# Reading a nanobody's interface with neogenin

The starting design is a 123-residue nanobody with no confidently predicted way of sitting on its target, a fibronectin type-III domain of mouse neogenin.

Target sequence: PPKDVTVVSKEGKPRTIIVNWQPPSEANGKITGYIIYYSTDVNAEIHDWVIEPVVGNRLTHQIQELTLDTPYYFKIQARNSKGMGPMSEAVQFRTPKA

Starting nanobody: QVQLVESGGGLVQAGGSLRLSCAASGSTFNPNMMGWYRQAPGKERELVAAIFSTGIILYADSVKGRFTISRDNAKNTVYLQMNSLKPEDTAVYYCNFRLDLREGGPRPHPPYWGKGTPVTVSS

Every structure and binding effect here is a computed estimate, and none has been measured. Residues are numbered sequentially along each chain, not by an antibody scheme. Replacements are always in the binder, and target residues are identified as such.

## 1. Binder positions 58, 102 and 104

Does a design with L58→Y, R102→F and G104→Y retain less affinity than the starting nanobody? Yes, it is predicted to retain less. These aromatic rings in CDR2 and CDR3 leave the placement uncertain, so no contact explains the drop.

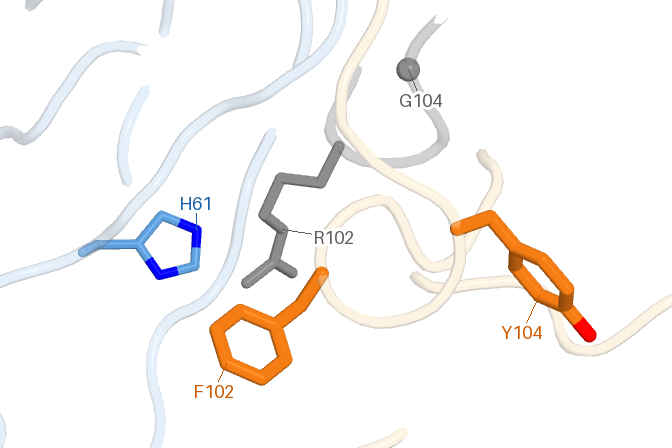
R102→F and G104→Y near target H61, with old side chains gray, new ones orange and target residues blue. Here and below, any dashes link polar atoms that lie close in one sampled model; the text counts only contacts that most of the models share.

## 2. Binder positions 52 and 105

Would F52→L and G105→R strengthen the binder's grip? No, the modelled grip weakens. CDR2 loses a ring and CDR3 trades a flexible glycine for a positive charge, but neither design docks clearly enough to show why that matters.

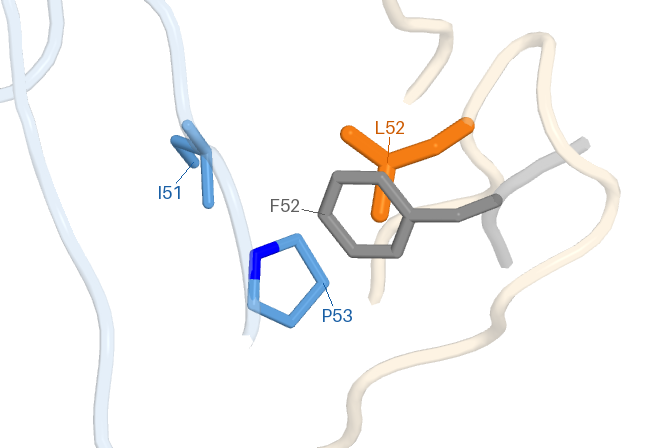
F52→L with target I51 and P53.

## 3. Binder positions 52 and 100

Would you expect F52→Y and D100→N to loosen the hold? Yes, it loosens in the prediction. The changes are modest, a hydroxyl added in CDR2 and a charge removed in CDR3, and there is still no reliable interface to interpret.

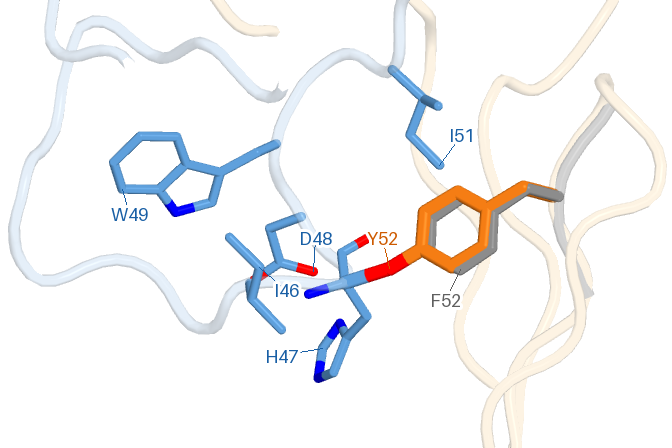
F52→Y with target H47, D48, W49 and I51.

## 4. Binder positions 34, 98 and 101

Does a design with M34→R, R98→D and L101→E match, exceed or fall short of the starting nanobody? Its computed binding falls short. CDR1 becomes more positive and CDR3 more negative, with the position on the target unresolved. The starting design stays.

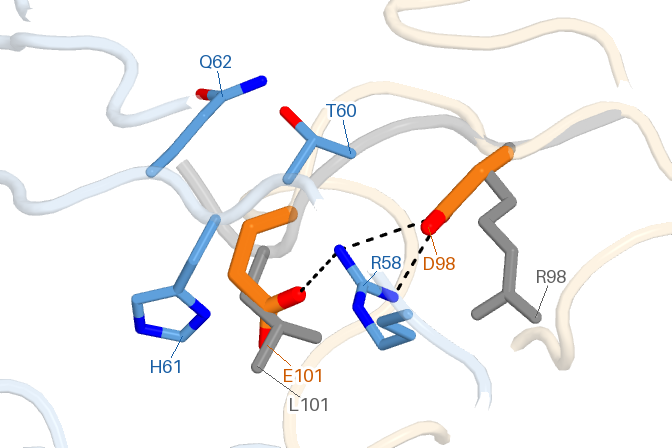
L101→E and R98→D near target R58, T60, H61 and Q62.

## 5. Binder positions 29 and 101

How does a design with F29→R and L101→R fare against the starting nanobody? It is predicted to fare better, and a definite binding arrangement emerges. R101 in CDR3 forms a salt bridge with target E52 and a hydrogen bond to the backbone of target Q64, neither possible for a leucine side chain. R29 in CDR1 makes no lasting contact. R101 is the likelier contributor, though it is not tested alone. Both carry forward.

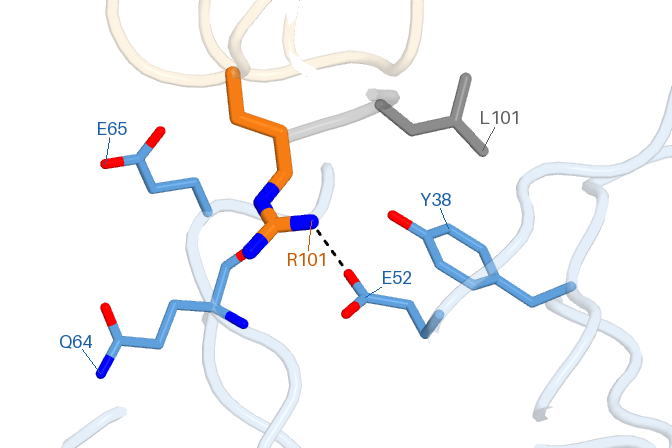
L101→R with target Y38, E52, Q64 and E65.

## 6. Binder positions 58 and 111

Does a design with L58→D and P111→A retain less affinity than the best design so far? Yes, far less is predicted, and its placement becomes uncertain. L58 in CDR2 rests against target I35 and R79, while P111 in CDR3 only grazes target D48. Aspartate might seem a good partner for that arginine, but it probably cannot replace leucine's hydrophobic packing.

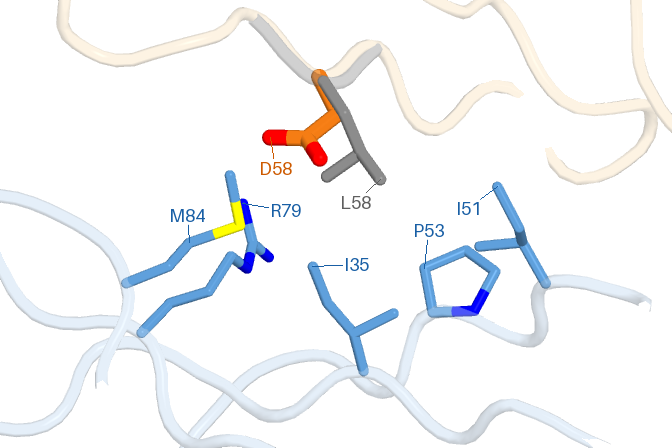
L58→D with target I35, P53, R79 and M84.

## 7. Binder positions 58, 59, 98 and 105

Would L58→F, Y59→R, R98→I and G105→R strengthen the grip? No, the modelled grip is much weaker, with no dependable docking. Y59 and G105 only brush target M84 and E65, respectively. More seems at stake in L58's packing and in R98, which hydrogen-bonds to the backbone of target H47 and W49 as an isoleucine side chain cannot.

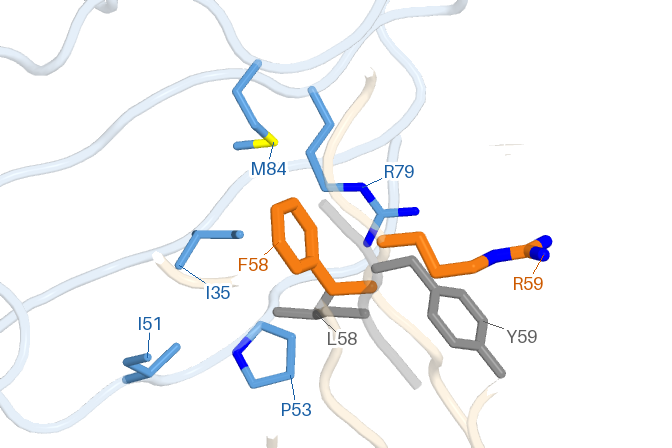
L58→F and Y59→R with target I35, R79 and M84.

## 8. Binder positions 32 and 111

Would you expect N32→Y and P111→K to loosen the hold? No, the predicted hold tightens. N32 in CDR1 has no steady partner, whereas the longer tyrosine hydrogen-bonds to target E52 and the backbone of target I51. K111 turns proline's glancing touch on target D48 into packing and a backbone hydrogen bond.

Nearby, binder R101 and E103 gain backbone hydrogen bonds to target Y38 and Y72, respectively, and E103 packs against target S39. Greater reach plausibly helps at both replaced positions, and the pair is kept.

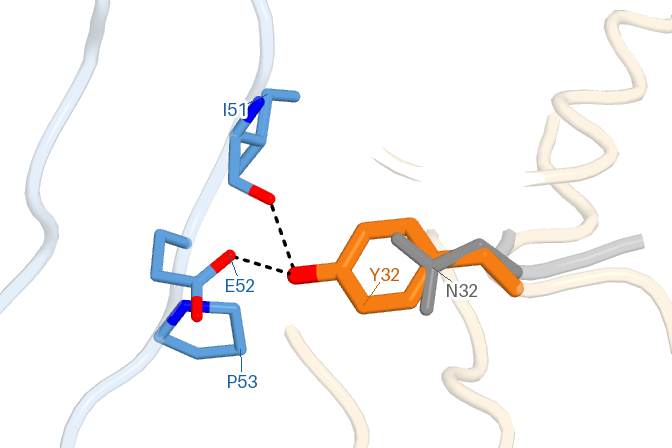
N32→Y with target I51, E52 and P53.

## 9. Binder positions 52 and 104

Does a design with F52→M and G104→Q match, exceed or fall short of the best design so far? It falls short in the prediction. F52 lies against target I51 and P53, but methionine keeps only P53. Q104 loses glycine's backbone hydrogen bond to target T67, and binder E103 lets go of target S39 and Y72. Both the flat ring and the loop's flexibility may matter.

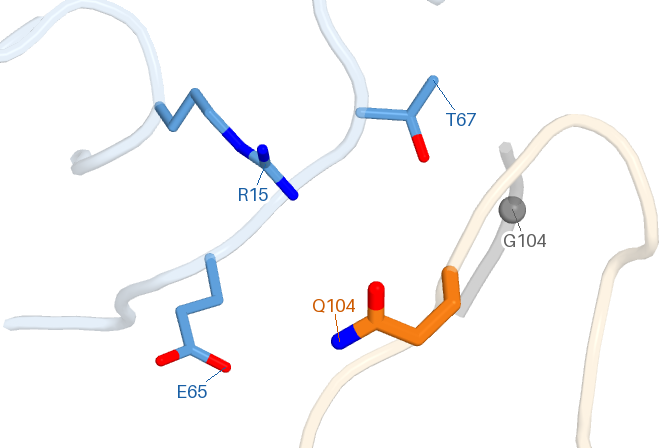
G104→Q with target R15, E65 and T67.

## 10. Binder positions 52 and 103

How does a design with F52→D and E103→S compare with the best design so far? It is predicted to fare far worse and no longer settles into a clear position. Aspartate puts a charge where F52 covers nonpolar target I51 and P53. Serine is probably too short to reproduce E103's packing against target S39, V50 and Y72.

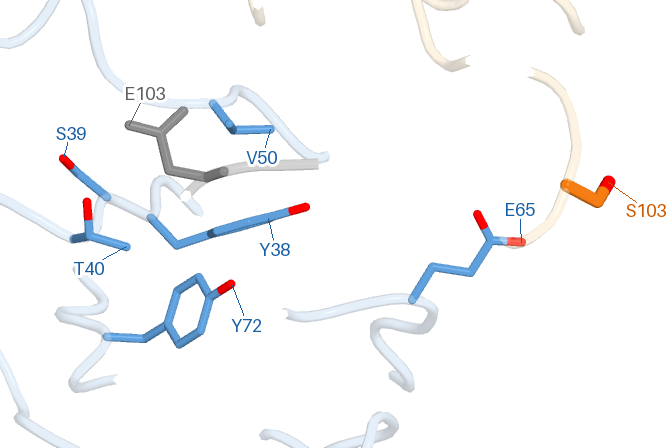
E103→S with target S39, V50 and Y72.

## 11. Binder positions 106, 108 and 109

Does a design with P106→S, P108→L and H109→V retain less affinity than the best design so far? No, it is predicted to hold more. None of the old CDR3 residues makes steady contact. Now S106 hydrogen-bonds to target R15 and T67, and V109 packs against target V50, while L108 remains unengaged.

Removing two prolines may let the loop resettle. Binder G105's backbone bonds to target R15, R107 takes over target Y38 and E52 from R101, and E103 leaves target S39. All three replacements carry forward.

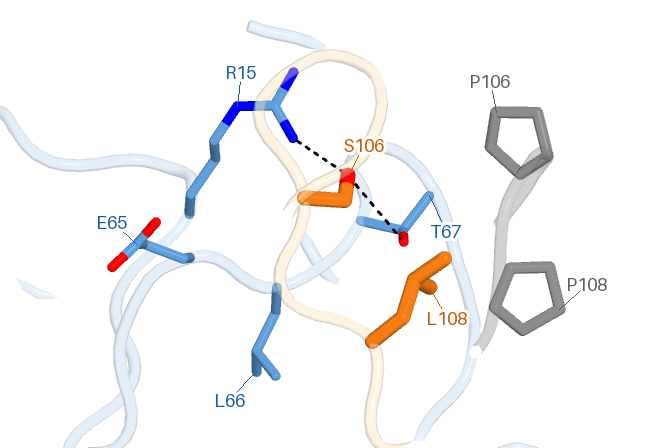
P106→S and P108→L with target R15, E65, L66 and T67.

## 12. Binder positions 32 and 102

Would Y32→R and R102→Y strengthen the grip? No, predicted binding stays roughly where it is. R32 exchanges tyrosine's hydrogen bonds for a salt bridge with target E52, while binder R107 loses its own bridge to that residue. Y102 keeps arginine's packing on target E65 without the charge pairing. New loop contacts with target R15, Q64 and T67 may offset the losses. Neither replacement is kept from this design.

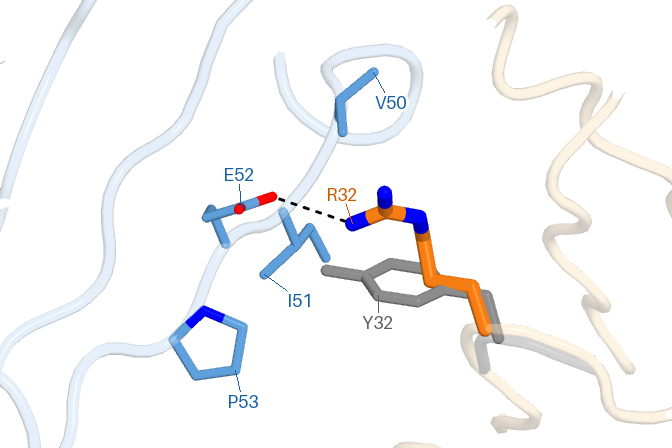
Y32→R with target V50, I51, E52 and P53.

## 13. Binder positions 31, 56, 100 and 102

Would you expect P31→I, I56→V, D100→I and R102→Y to loosen the hold? No, the computed hold tightens, and all four are kept. Positions 31 and 100 have no steady contact before or after. V56 in CDR2 keeps target P53 but loses target V55, and Y102 gives up the salt bridge to target E65, only skimming it.

Binder G104's backbone gains a hydrogen bond to target R15 and S106 packs on target T67, while R107 releases target Y38 and E52. These mixed changes do not readily explain the improvement.

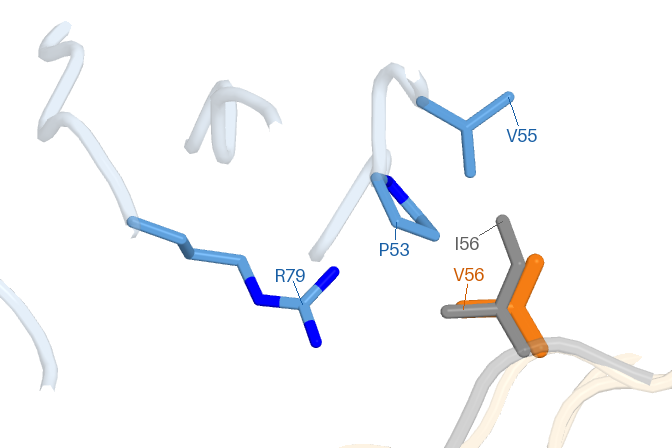
I56→V with target P53, V55 and R79.

## 14. Binder positions 32 and 98

Does a design with Y32→I and R98→K match, exceed or fall short of the best design so far? Its predicted binding falls far short. I32 loses the hydrogen bond to target I51's backbone and just brushes target V50. K98 still bonds to target H47's backbone but merely packs on target W49, suggesting that charge alone cannot replace arginine's branched hydrogen-bonding group. Binder residues 104 to 106 also lose their bonds to target R15, although R107 finds new contacts.

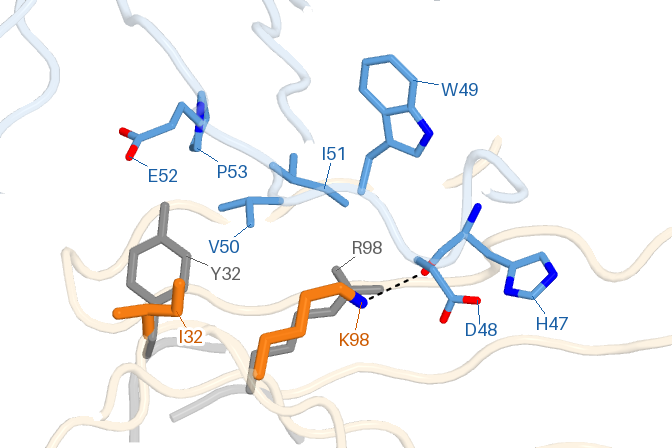
R98→K and Y32→I with target H47, W49, V50 and I51.

## 15. Binder positions 28 and 110

How does a design with T28→V and P110→D fare against the best design so far? It is predicted to fare about equally. Neither the CDR1 position nor the CDR3 position engages the target before or after, which may explain the tolerance. Binder K111 regains a hydrogen bond to target D48's backbone, but the design is not adopted.

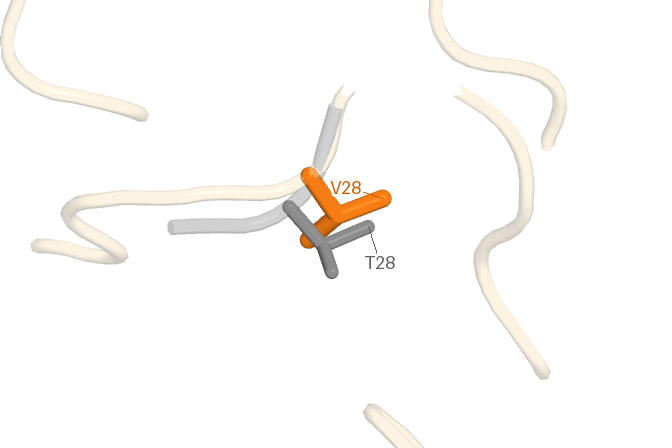
T28→V, with no target residue close enough to draw.

## 16. Binder positions 52, 102 and 106

Does a design with F52→W, Y102→T and S106→Y retain less affinity than the best design so far? Yes, much less is predicted. W52 keeps the packing on target I51 and P53 and adds a hydrogen bond, and T102 grazes target E65 as before. Y106, however, only packs against target R15 and T67, losing serine's hydrogen bonds. Binder G104 also releases target R15, and R98 shifts its bond from target H47 to D48. A bulky ring at 106 may disturb the loop's fit.

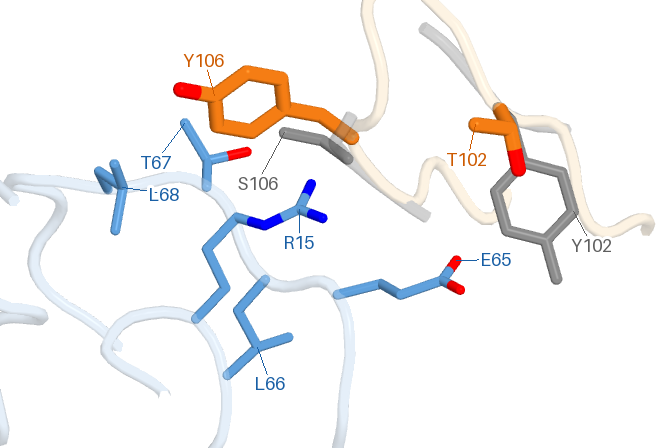
S106→Y and Y102→T with target R15, E65 and T67.

## 17. Binder positions 32 and 98

Would Y32→W and R98→E strengthen the grip? No, the modelled grip weakens sharply. W32 preserves the bond to target I51's backbone and adds packing on target E52 and P53. E98 abandons target H47 and W49 for V50 and I51, while binder G104 and G105 lose target R15. Glutamate is the likelier problem, since it cannot normally donate hydrogen bonds to backbone carbonyls as arginine does.

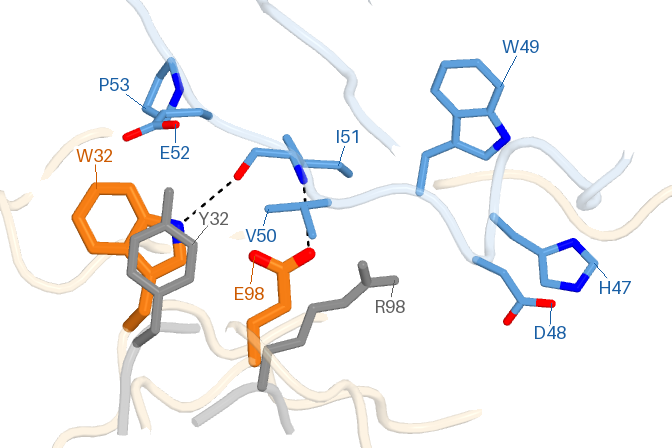
R98→E and Y32→W with target H47, W49, V50, I51, E52 and P53.

## 18. Binder positions 98, 105 and 107

Would you expect R98→K, G105→D and R107→H to loosen the hold? Yes, it loosens greatly in the prediction. K98 again keeps the bond to target H47 but not W49. D105 loses glycine's backbone bond to target R15, and H107 trades arginine's backbone pairing with target E65 for contacts with target T67 and Y72. Binder G104 and S106 lose their hydrogen bonds too, so disruption of this loop probably contributes.

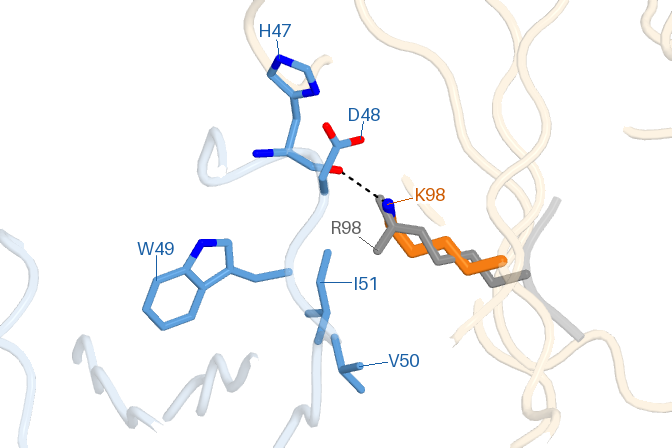
R98→K with target H47, D48, W49 and I51.

## 19. Binder positions 98 and 104

Does a design with R98→I and G104→A match, exceed or fall short of the best design so far? Its computed binding falls far short. I98 makes no steady contact, A104 loses the backbone bond to target R15, and binder S106 leaves target T67. Binder K111 picks up the backbone of target H47 and W49, but that apparently does not compensate.

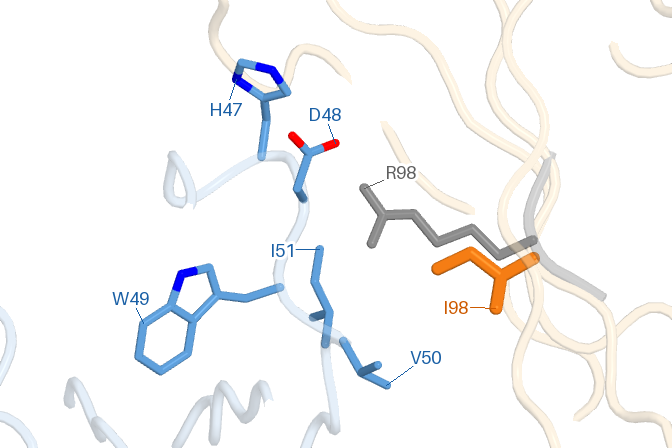
R98→I with target H47, D48 and W49.

## What the predictions favor

Design 13 is the best overall, with far better predicted binding than the start and an interface modelled with moderate confidence. It carries F29→R, P31→I, N32→Y, I56→V, D100→I, L101→R, R102→Y, P106→S, P108→L, H109→V and P111→K.

Final nanobody: QVQLVESGGGLVQAGGSLRLSCAASGSTRNIYMMGWYRQAPGKERELVAAIFSTGVILYADSVKGRFTISRDNAKNTVYLQMNSLKPEDTAVYYCNFRLIRYEGGSRLVPKYWGKGTPVTVSS

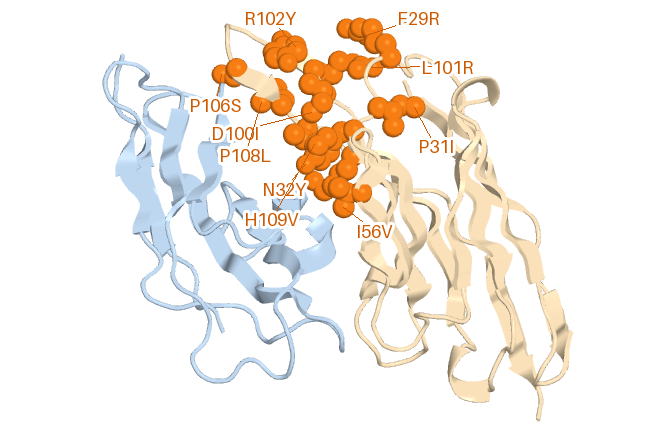
The final complex, with the target pale blue, the binder pale orange and side chains that differ from the start as orange spheres.

Because replacements always come in groups, each position's preference is an inference. Along target H47 to I51, the predictions favor long side chains that donate hydrogen bonds to the backbone. Binder R98 serves H47 and W49, and Y32 serves I51, although arginine at 32 appears tolerable. Binder V109 and K111 add packing on target V50 and D48.

CDR2 supplies nonpolar cover, with F52 on target I51 and P53, V56 on target P53, and L58 on target I35 and R79. In the framework, binder Y37, R45 and W113 pack around target H47, and D61 meets target G83 and M84, though none of these binder positions is varied.

At target R15 and T67, the predictions favor a small, flexible stretch of G104, G105 and S106, followed by R107 pairing backbone to backbone with target E65. Salt bridges to target E52 and E65 seem dispensable in the final arrangement.

The predictions argue against enlarging residues 104 to 106, putting charge at 52 or 58, and replacing F52 or R98, even with similar residues. Every design that makes one of those changes is computed to bind less well.